An aspartate on an exposed loop marks one end of this site on a bacterial DUF3990 domain-containing protein. From there, the site runs across a largely nonpolar patch to a helix bearing glutamates. The binder is a 113-residue nanobody, numbered sequentially rather than by an antibody scheme. All structures and effects are computed, with designs compared by an interface score, and none is measured experimentally.

Target sequence: MYSNLPNFVLGFHGCDKAVAERILLHEDKMRSSDNDYDWLGPGIYFWENNPQRAIDYAQMLRDYPNRSRKPIIEPASLGAIIDLGHCLNLLEQSSLDVLRRGYEILKIKLNNLNTPMPENKYGFGNESKDLLRRYLDCAVIQAVHEYNKETGQKPYDSVRGVFFEGRDLYPGAGFKEKNHIQICVINPNCIKGYFKPTEPIEGFDIP

Starting nanobody sequence: QVQLQESGGGLVQPGGSLRLSCAASGTNVFFNTMGWYRQAPGKERELVASISLLGTTKYAESVEGRFTISRDNVKNTLYLQMNSLKPEDTAMYYCRDERRESWGQGTQVTVSS

Backbone model:
Amino acid sequence: MYSNLPNFVLGFHGCDKAVAERILLHEDKMRSSDNDYDWLGPGIYFWENNPQRAIDYAQMLRDYPNRSRKPIIEPASLGAIIDLGHCLNLLEQSSLDVLRRGYEILKIKLNNLNTPMPENKYGFGNESKDLLRRYLDCAVIQAVHEYNKETGQKPYDSVRGVFFEGRDLYPGAGFKEKNHIQICVINPNCIKGYFKPTEPIEGFDIP
Amino acid sequence: QVQLQESGGGLVQPGGSLRLSCAASGTNVFFNTMGWYRQAPGKERELVASISLLGTTKYAESVEGRFTISRDNVKNTLYLQMNSLKPEDTAMYYCRDERRESWGQGTQVTVSS
């Protein structure tokens, strides 16, 4: 049942193949990420239109098993059909204004409590130059959600943003080599179904 | 990996006061919704007080005006100040990280005449 004309996007999640298969059979469900450094806040995370980045992430977790709760034996990508619903879409100015206001609210509250603002930090350890641990951004997103709840405003169903990751694409570039869009699903009813991505059929162009 | 350690319980006379502490690691008590729950013998565990990221508090009706939830940023510790204690407040008290649904082991509060 849909309240509006649907605006579906495809999301991809990296996990163990056995986990993906159980979810496809309705024998398991996607887990929310709930780390204090999750840059779009707590929720179910997907790469938008990017199954390869999902597989690469699952491969990284297999290679560095202390970063996952369960071992990954065979990295896989699980597809999802997502209606973003009421989306805090950080590619839109109105959503960025909401985020800025959330920051100011959090700043005022924490100042009144003599509590410093959280800080974003680079990678896990000192080797990564990517800003992967987004404690500040996570707290600001959560402040937006809490403010909406306390003021009776419509809660967001999802958060969507562009993550700048990796080295400059070329010397002096403003583009990064691993830029991508992530979706954080807050309302699990945004997910209309899961699918296993198909392999391209030989002899046909990829549209 | 959230770890929560409650302390400060004990035996107290009716009308007395106690302050419970919950030392936290793997979570930040200021940036997550935290709660105090209690479970009396033969009863279900119930919410006593909670405090949100923005500092919004909620209290059970039976404790409002007598109990105060608070936080200490330096110690990363959640507190429950319990005043005007009654025999009905006798219970095991638990600290909880609401989003992660993580519990501490509890601290016993006994109010007896």
């Amino acid at each position: 049942m849909y309240s509006n004309l649907p605006n579906f996007v495809l999301g991809f999640h990296g996990c163990d193949k056995a986990v993906a298969e159980r979810i496809l059979l309705h024998e398991d469900k996607m887990r929310s990420s709930d780390n204090d450094y999750d840059w779009l806040g707590p929720g179910i995370y997907f790469w938008e239109n990017n199954p390869q980045r999902a597989i690469d992430y699952a491969q990284m977790l297999r290679d560095y098993p202390n970063r996952s709760r369960k071992p990954i034996i065979e990295p896989a990508s699980l597809g999802a059909i997502i209606d973003l619903g009421h989306c805090l879409n950080l590619l839109e100015q109105s959503s960025l204004d909401v985020l800025r206001r959330g920051y100011e609210i959090l700043k005022i509250k924490l100042n009144n409590l003599n509590t410093p603002m959280p800080e974003n930090k680079y990678g896990f350890g000192n080797e990564s130059k990517d800003l992967l641990r987004r404690y500040l951004d996570c707290a600001v997103i959560q402040a937006v959600h809490e403010y909406n709840k306390e003021t009776g405003q419509k809660p967001y169903d999802s958060v969507r943003g562009v993550f700048f990751e990796g080295r400059d694409l070329y010397p002096g570039a403003g583009f990064k080599e691993k830029n991508h869009i992530q979706i954080c699903v807050i309302n699990p009813n945004c997910i209309k179904g899961y699918f296993k991505p198909t392999e391209p059929i030989e002899g046909f162009d990829i549209p | 990996q959230v770890q929560l350690q409650e302390s400060g319980g004990g035996l107290v006379q009716p009308g007395g006061s106690l302050r419970l502490s919950c030392a936290a690691s793997g979570t930040n008590v200021f940036f997550n919704t935290m709660g105090w729950y209690r479970q009396a013998p033969g009863k279900e565990r119930e919410l006593v007080a909670s405090i949100s990221l923005l500092g919004t508090t909620k209290y059970a009706e039976s404790v409002e005006g007598r109990f105060t939830i608070s936080r200490d940023n330096v110690k990363n510790t959640l507190y429950l100040q319990m005043n005007s204690l009654k025999p009905e407040d006798t219970a095991m008290y638990y600290c909880r990280d609401e989003r992660r649904e993580s519990w501490g082991q509890g601290t016993q509060v006994t109010v007896s005449s």

The starting design is the first working design. Its CDR1 reaches the nonpolar patch, CDR2 lies along the helices, and CDR3 meets the target loop carrying Asp34 and Asp36. Every swap is made in the binder.

## Mutant 1: position 54

The CDR2 swap p.Leu54Phe is predicted to impair binding. Leu54 sits among target Ile105, Lys109, Glu146 and Tyr147, whereas the mutant cannot be placed reliably. A rigid aromatic ring may be too large for this space between helices. Leu54 stays.

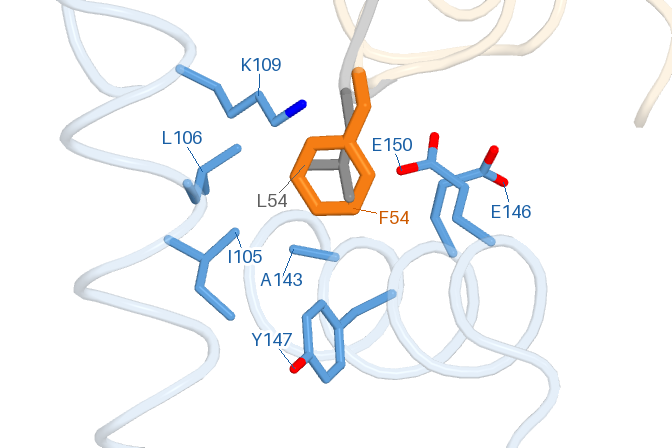
The p.Leu54Phe swap near target Ile105, Lys109, Glu146 and Tyr147, with the old side chain gray, the new one orange and target residues blue. In every panel, a dashed line is a polar contact in that particular model; the description keeps to bonds found in a majority of the models.

## Mutant 2: position 58

With p.Lys58Gln in CDR2, predicted binding is essentially unchanged. Lys58 lies near the similarly charged target Lys149, while glutamine makes no lasting contact. Binder Arg100 also gains a salt bridge to target Asp34. The repulsion apparently costs little, and the swap is not kept.

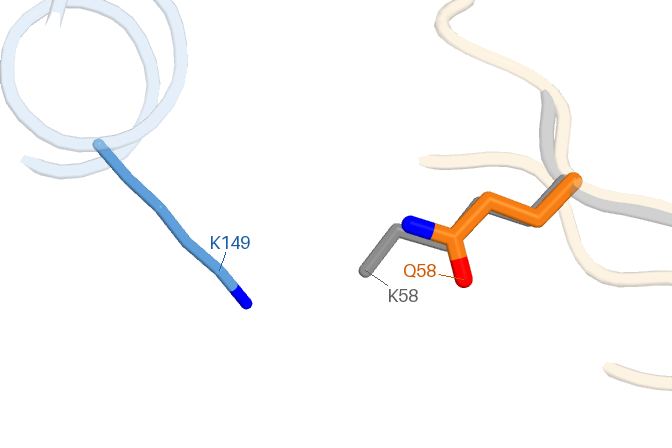
The p.Lys58Gln swap beside target Lys149.

## Mutant 3: positions 31 and 55

Together, p.Phe31Met in CDR1 and p.Gly55Thr in CDR2 are predicted to improve binding. Methionine retains the phenylalanine's contacts with target Leu110 and Pro118, and threonine grazes target Lys109 and Leu113, where glycine made no stable contact. Binder Ser52 loses its hydrogen bond to target Glu146, and binder Lys58 is no longer near target Lys149. A more pliable side chain at 31 or added surface at 55 could be responsible, but their effects are not separated. Both enter the working design.

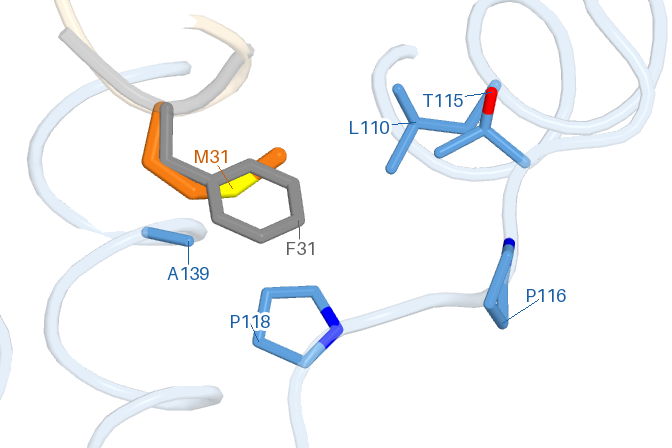
The p.Phe31Met swap near target Leu110, Pro118 and Ala139.

## Mutant 4: position 52

The p.Ser52Tyr mutant is far inferior by the score. In the working design, this CDR2 serine touches target Glu146 and hydrogen-bonds to Glu150. With tyrosine, no dependable binding mode emerges, suggesting that its hydroxyl comes on too bulky a side chain. The swap is rejected.

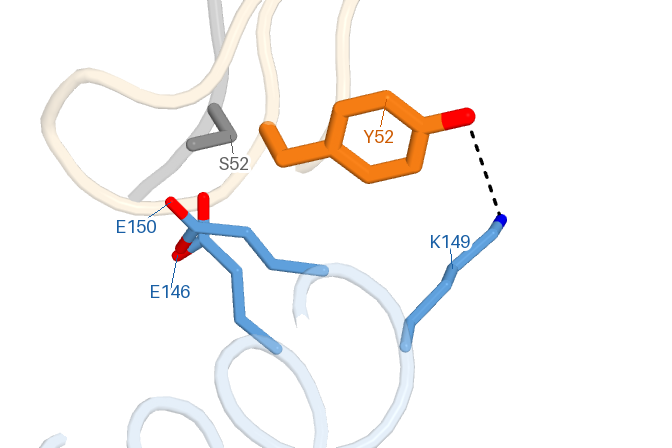
The p.Ser52Tyr swap near target Glu146, Lys149 and Glu150.

## Mutant 5: position 28

Introducing p.Asn28Pro into CDR1 leaves the score about level. Proline, like asparagine, only brushes target Asp36. Binder Thr27 gains a hydrogen bond to Asp36 and Thr55 settles against target Leu113, but binder Phe30 loses Leu113 and Met31 loses target Leu110. These shifts may cancel out, and Asn28 is retained.

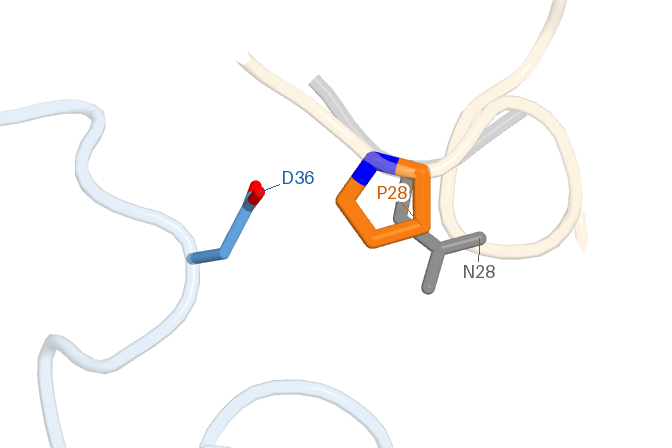
The p.Asn28Pro swap beside target Asp36.

## Mutant 6: positions 52 and 56

The CDR2 pair p.Ser52Thr and p.Thr56Ile has little net effect on predicted binding. The hydrogen bond from position 52 moves from target Glu150 to Glu146. Ile56 touches both glutamates but lacks the hydroxyl that bonded Thr56 to Glu150.

Elsewhere, the backbones of binder Leu53 and Leu54 gain hydrogen bonds to Glu146, and binder Arg99 gains contact with target Asp34. Leu54 loses contact with Glu150, and Arg99 loses its bond to target Gln142. The pair is not adopted.

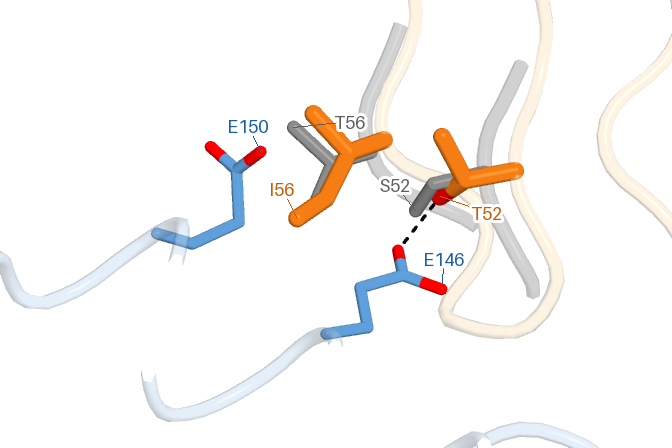
The p.Ser52Thr and p.Thr56Ile swaps near target Glu146 and Glu150.

## Mutant 7: position 52

On its own, p.Ser52Thr is superior by the score. Threonine keeps the serine's contact with target Glu146 and its hydrogen bond to Glu150, while binder Leu53 loses contact with target Leu106. The contacts do not explain the gain, although the added methyl may steady the hydroxyl without tyrosine's bulk. The result also implies that Ile56 offsets this benefit in the preceding pair. Thr52 joins the working design.

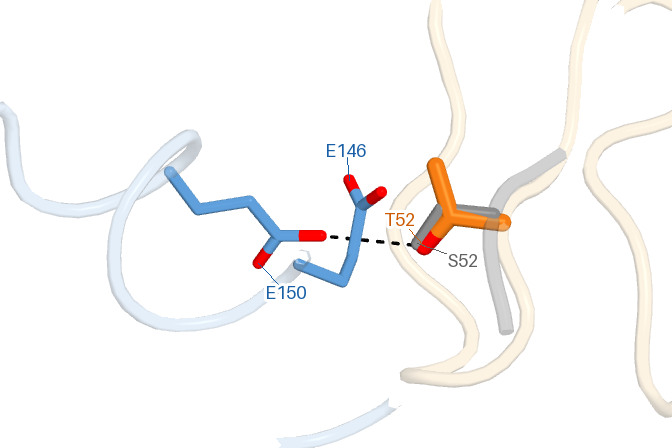
The p.Ser52Thr swap near target Glu146 and Glu150.

## Mutant 8: position 54

The isomeric swap p.Leu54Ile yields a design that is inferior by the score. Isoleucine preserves contacts with target Ile105, Ala143, Glu146, Tyr147 and Glu150 but loses Leu106. Binder Thr52 loses its bond to Glu150, and binder Leu53 shifts from target Ala143 to Ala139. Taken with the phenylalanine result, this suggests that leucine's shape matters beyond its hydrophobicity. Leu54 remains.

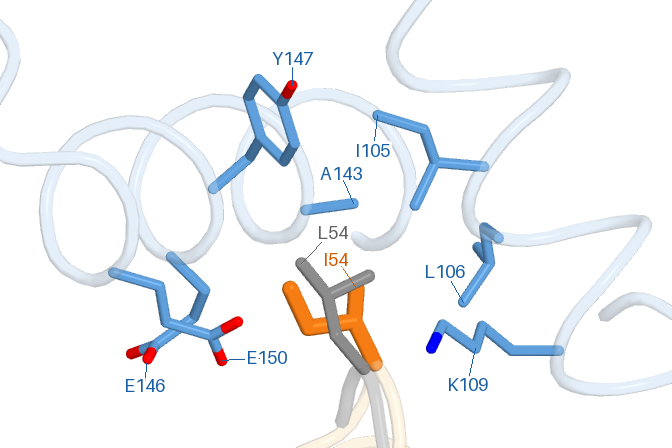
The p.Leu54Ile swap among target Ile105, Leu106, Ala143, Glu146, Tyr147 and Glu150.

## Mutant 9: position 100

In CDR3, p.Arg100Asn is predicted to impair binding severely. Arg100 forms salt bridges with target Asp34 and Asp36, rests against Asp34 and hydrogen-bonds to its backbone. The mutant has no well-defined position on the target, probably because short, neutral asparagine supplies neither the reach nor the charge for this acidic loop. Arg100 is kept.

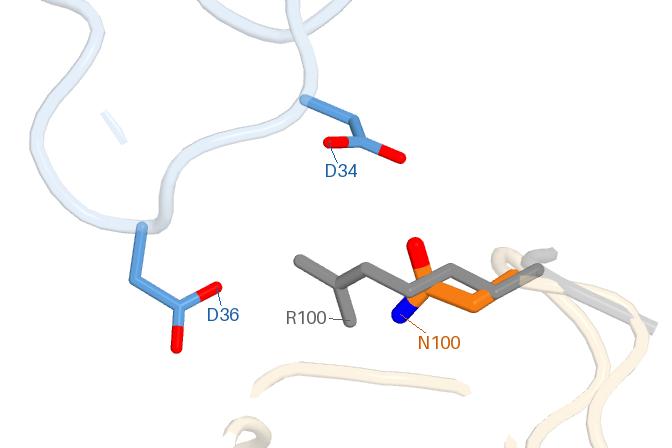
The p.Arg100Asn swap, laid onto the earlier design's pose, near target Asp34 and Asp36.

## Mutant 10: positions 31 and 55

Combining p.Met31Leu with p.Thr55Gly is predicted to impair binding. Met31 contacts target Leu110, Pro118 and Ala139, of which leucine keeps only Pro118. Glycine gives up the threonine's contact with target Lys109. Binder Leu54 picks up Lys109, and binder Leu53 gains target Leu106 but loses Glu146. Reduced packing at either swapped position could account for the decline, and neither swap is kept.

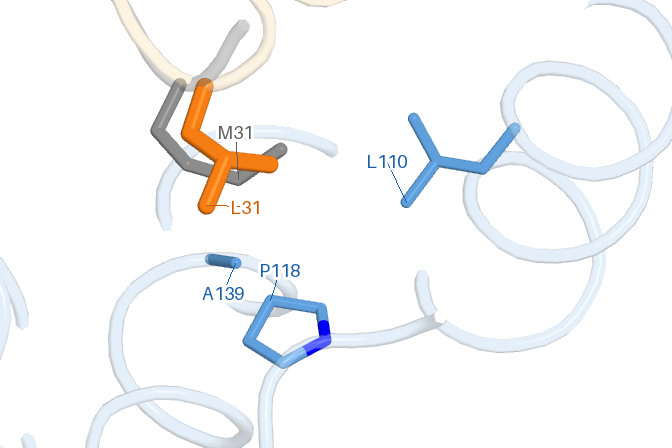
The p.Met31Leu swap near target Leu110, Pro118 and Ala139.

## Mutant 11: position 53

By the score, p.Leu53Ser is greatly inferior. This CDR2 leucine lies against target Gln142, Ala143 and Glu146, and without it the modelled complex is uncertain. Small, polar serine presumably leaves the helix face around the alanine uncovered. The working design keeps Leu53.

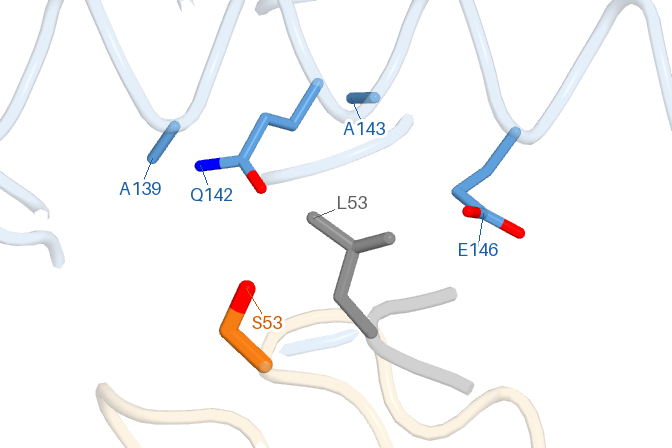
The p.Leu53Ser swap near target Ala139, Gln142, Ala143 and Glu146.

## Mutant 12: position 55

The p.Thr55Glu swap is predicted to impair binding. Threonine touches target Lys109, whereas glutamate lies against Leu113 and forms no salt bridge with the lysine. The backbone of binder Leu54 does gain a hydrogen bond to Lys109, but an unpaired charge beside a nonpolar residue may cost more. Thr55 stays.

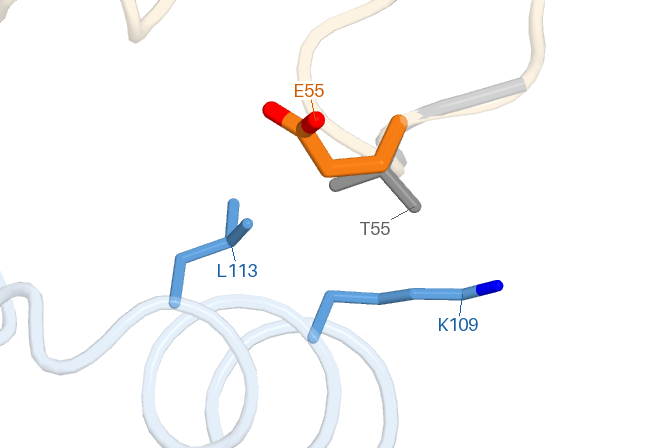
The p.Thr55Glu swap near target Lys109 and Leu113.

## Mutant 13: position 28

An improvement in binding is predicted for p.Asn28Ile. Where asparagine only skims target Asp36, isoleucine nestles against Asp36 and Tyr135 and hydrogen-bonds to Asp36 through its backbone. Binder Met31 gains contacts with target Asp36, Tyr135 and Cys138, while binder Leu53 loses Glu146. Isoleucine appears to seat CDR1 more closely than asparagine or proline, neither of which reaches the tyrosine. It is carried forward.

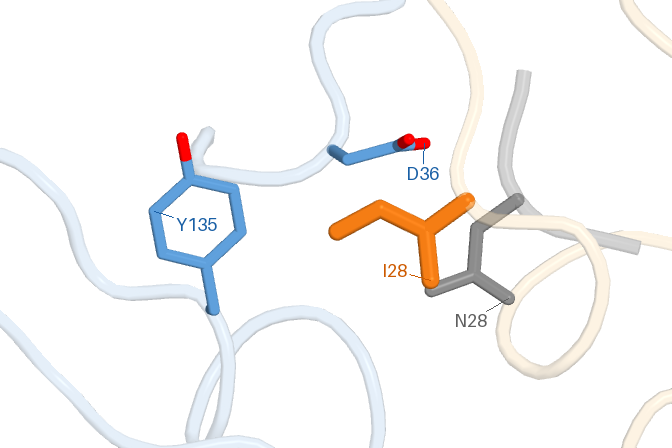
The p.Asn28Ile swap near target Asp36 and Tyr135.

## Mutant 14: position 56

Making the p.Thr56Arg swap in CDR2 is predicted to impair binding sharply. Thr56 touches and hydrogen-bonds to target Glu150, while the mutant yields no trustworthy complex. Although arginine complements the glutamate's charge, it may be too long for a position that suits a compact side chain. Thr56 is retained.

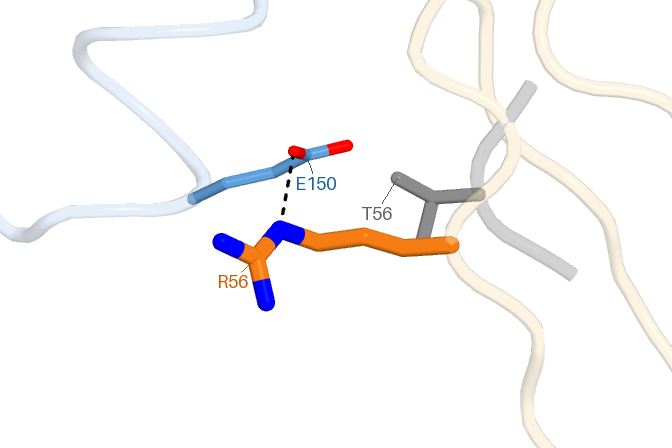
The p.Thr56Arg swap beside target Glu150.

## Mutant 15: position 30

The CDR1 swap p.Phe30Ile produces a mutant that is superior by the score. At this stage Phe30 contacts only target Thr115, whereas isoleucine also reaches Pro118. The smaller, branched side chain probably fits this loop more closely than a flat ring. The mutant becomes the working design.

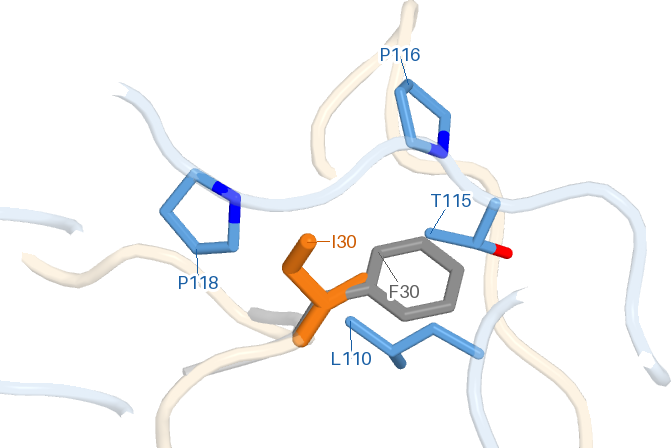
The p.Phe30Ile swap near target Leu110, Thr115, Pro116 and Pro118.

## The resulting design

The best design overall carries p.Asn28Ile, p.Phe30Ile, p.Phe31Met, p.Ser52Thr and p.Gly55Thr. It is far superior to the start by the score, and its interface is predicted with confidence.

Final nanobody sequence: QVQLQESGGGLVQPGGSLRLSCAASGTIVIMNTMGWYRQAPGKERELVASITLLTTTKYAESVEGRFTISRDNVKNTLYLQMNSLKPEDTAMYYCRDERRESWGQGTQVTVSS

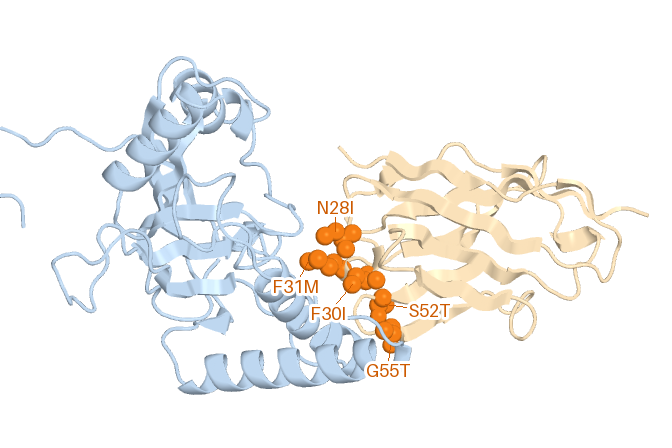
The whole final complex, with the target pale blue, the binder pale orange and side chains that differ from the start shown as orange spheres.

## What the target favors

At the acidic loop, the predictions favor a long, positive side chain at binder position 100, where arginine pairs with target Asp34 and Asp36. Binder Asn32 bonds to Asp36 and Arg99 to target Gln142, although neither position is varied.

In CDR1, they favor aliphatic side chains: Ile28 against target Asp36 and Tyr135, and Ile30 against Thr115 and Pro118. Binder Met31 spans target Pro118, Tyr135, Cys138 and Ala139, but its contribution is never separated from that of Thr55, which lies by target Lys109 and Leu113.

In CDR2, they favor leucines at 53 and 54 to cover the helices around target Leu106 and Ala143, with compact threonines at 52 and 56 offering hydroxyls to Glu150.

The largest predicted losses come from removing the charge and reach of Arg100, replacing Leu53 with a small polar residue, or placing tyrosine at 52 or arginine at 56. The predictions also disfavor a ring or beta branch at 54 and glutamate at 55. A complementary charge nearby is not sufficient reason for a swap, since the side chain must also fit.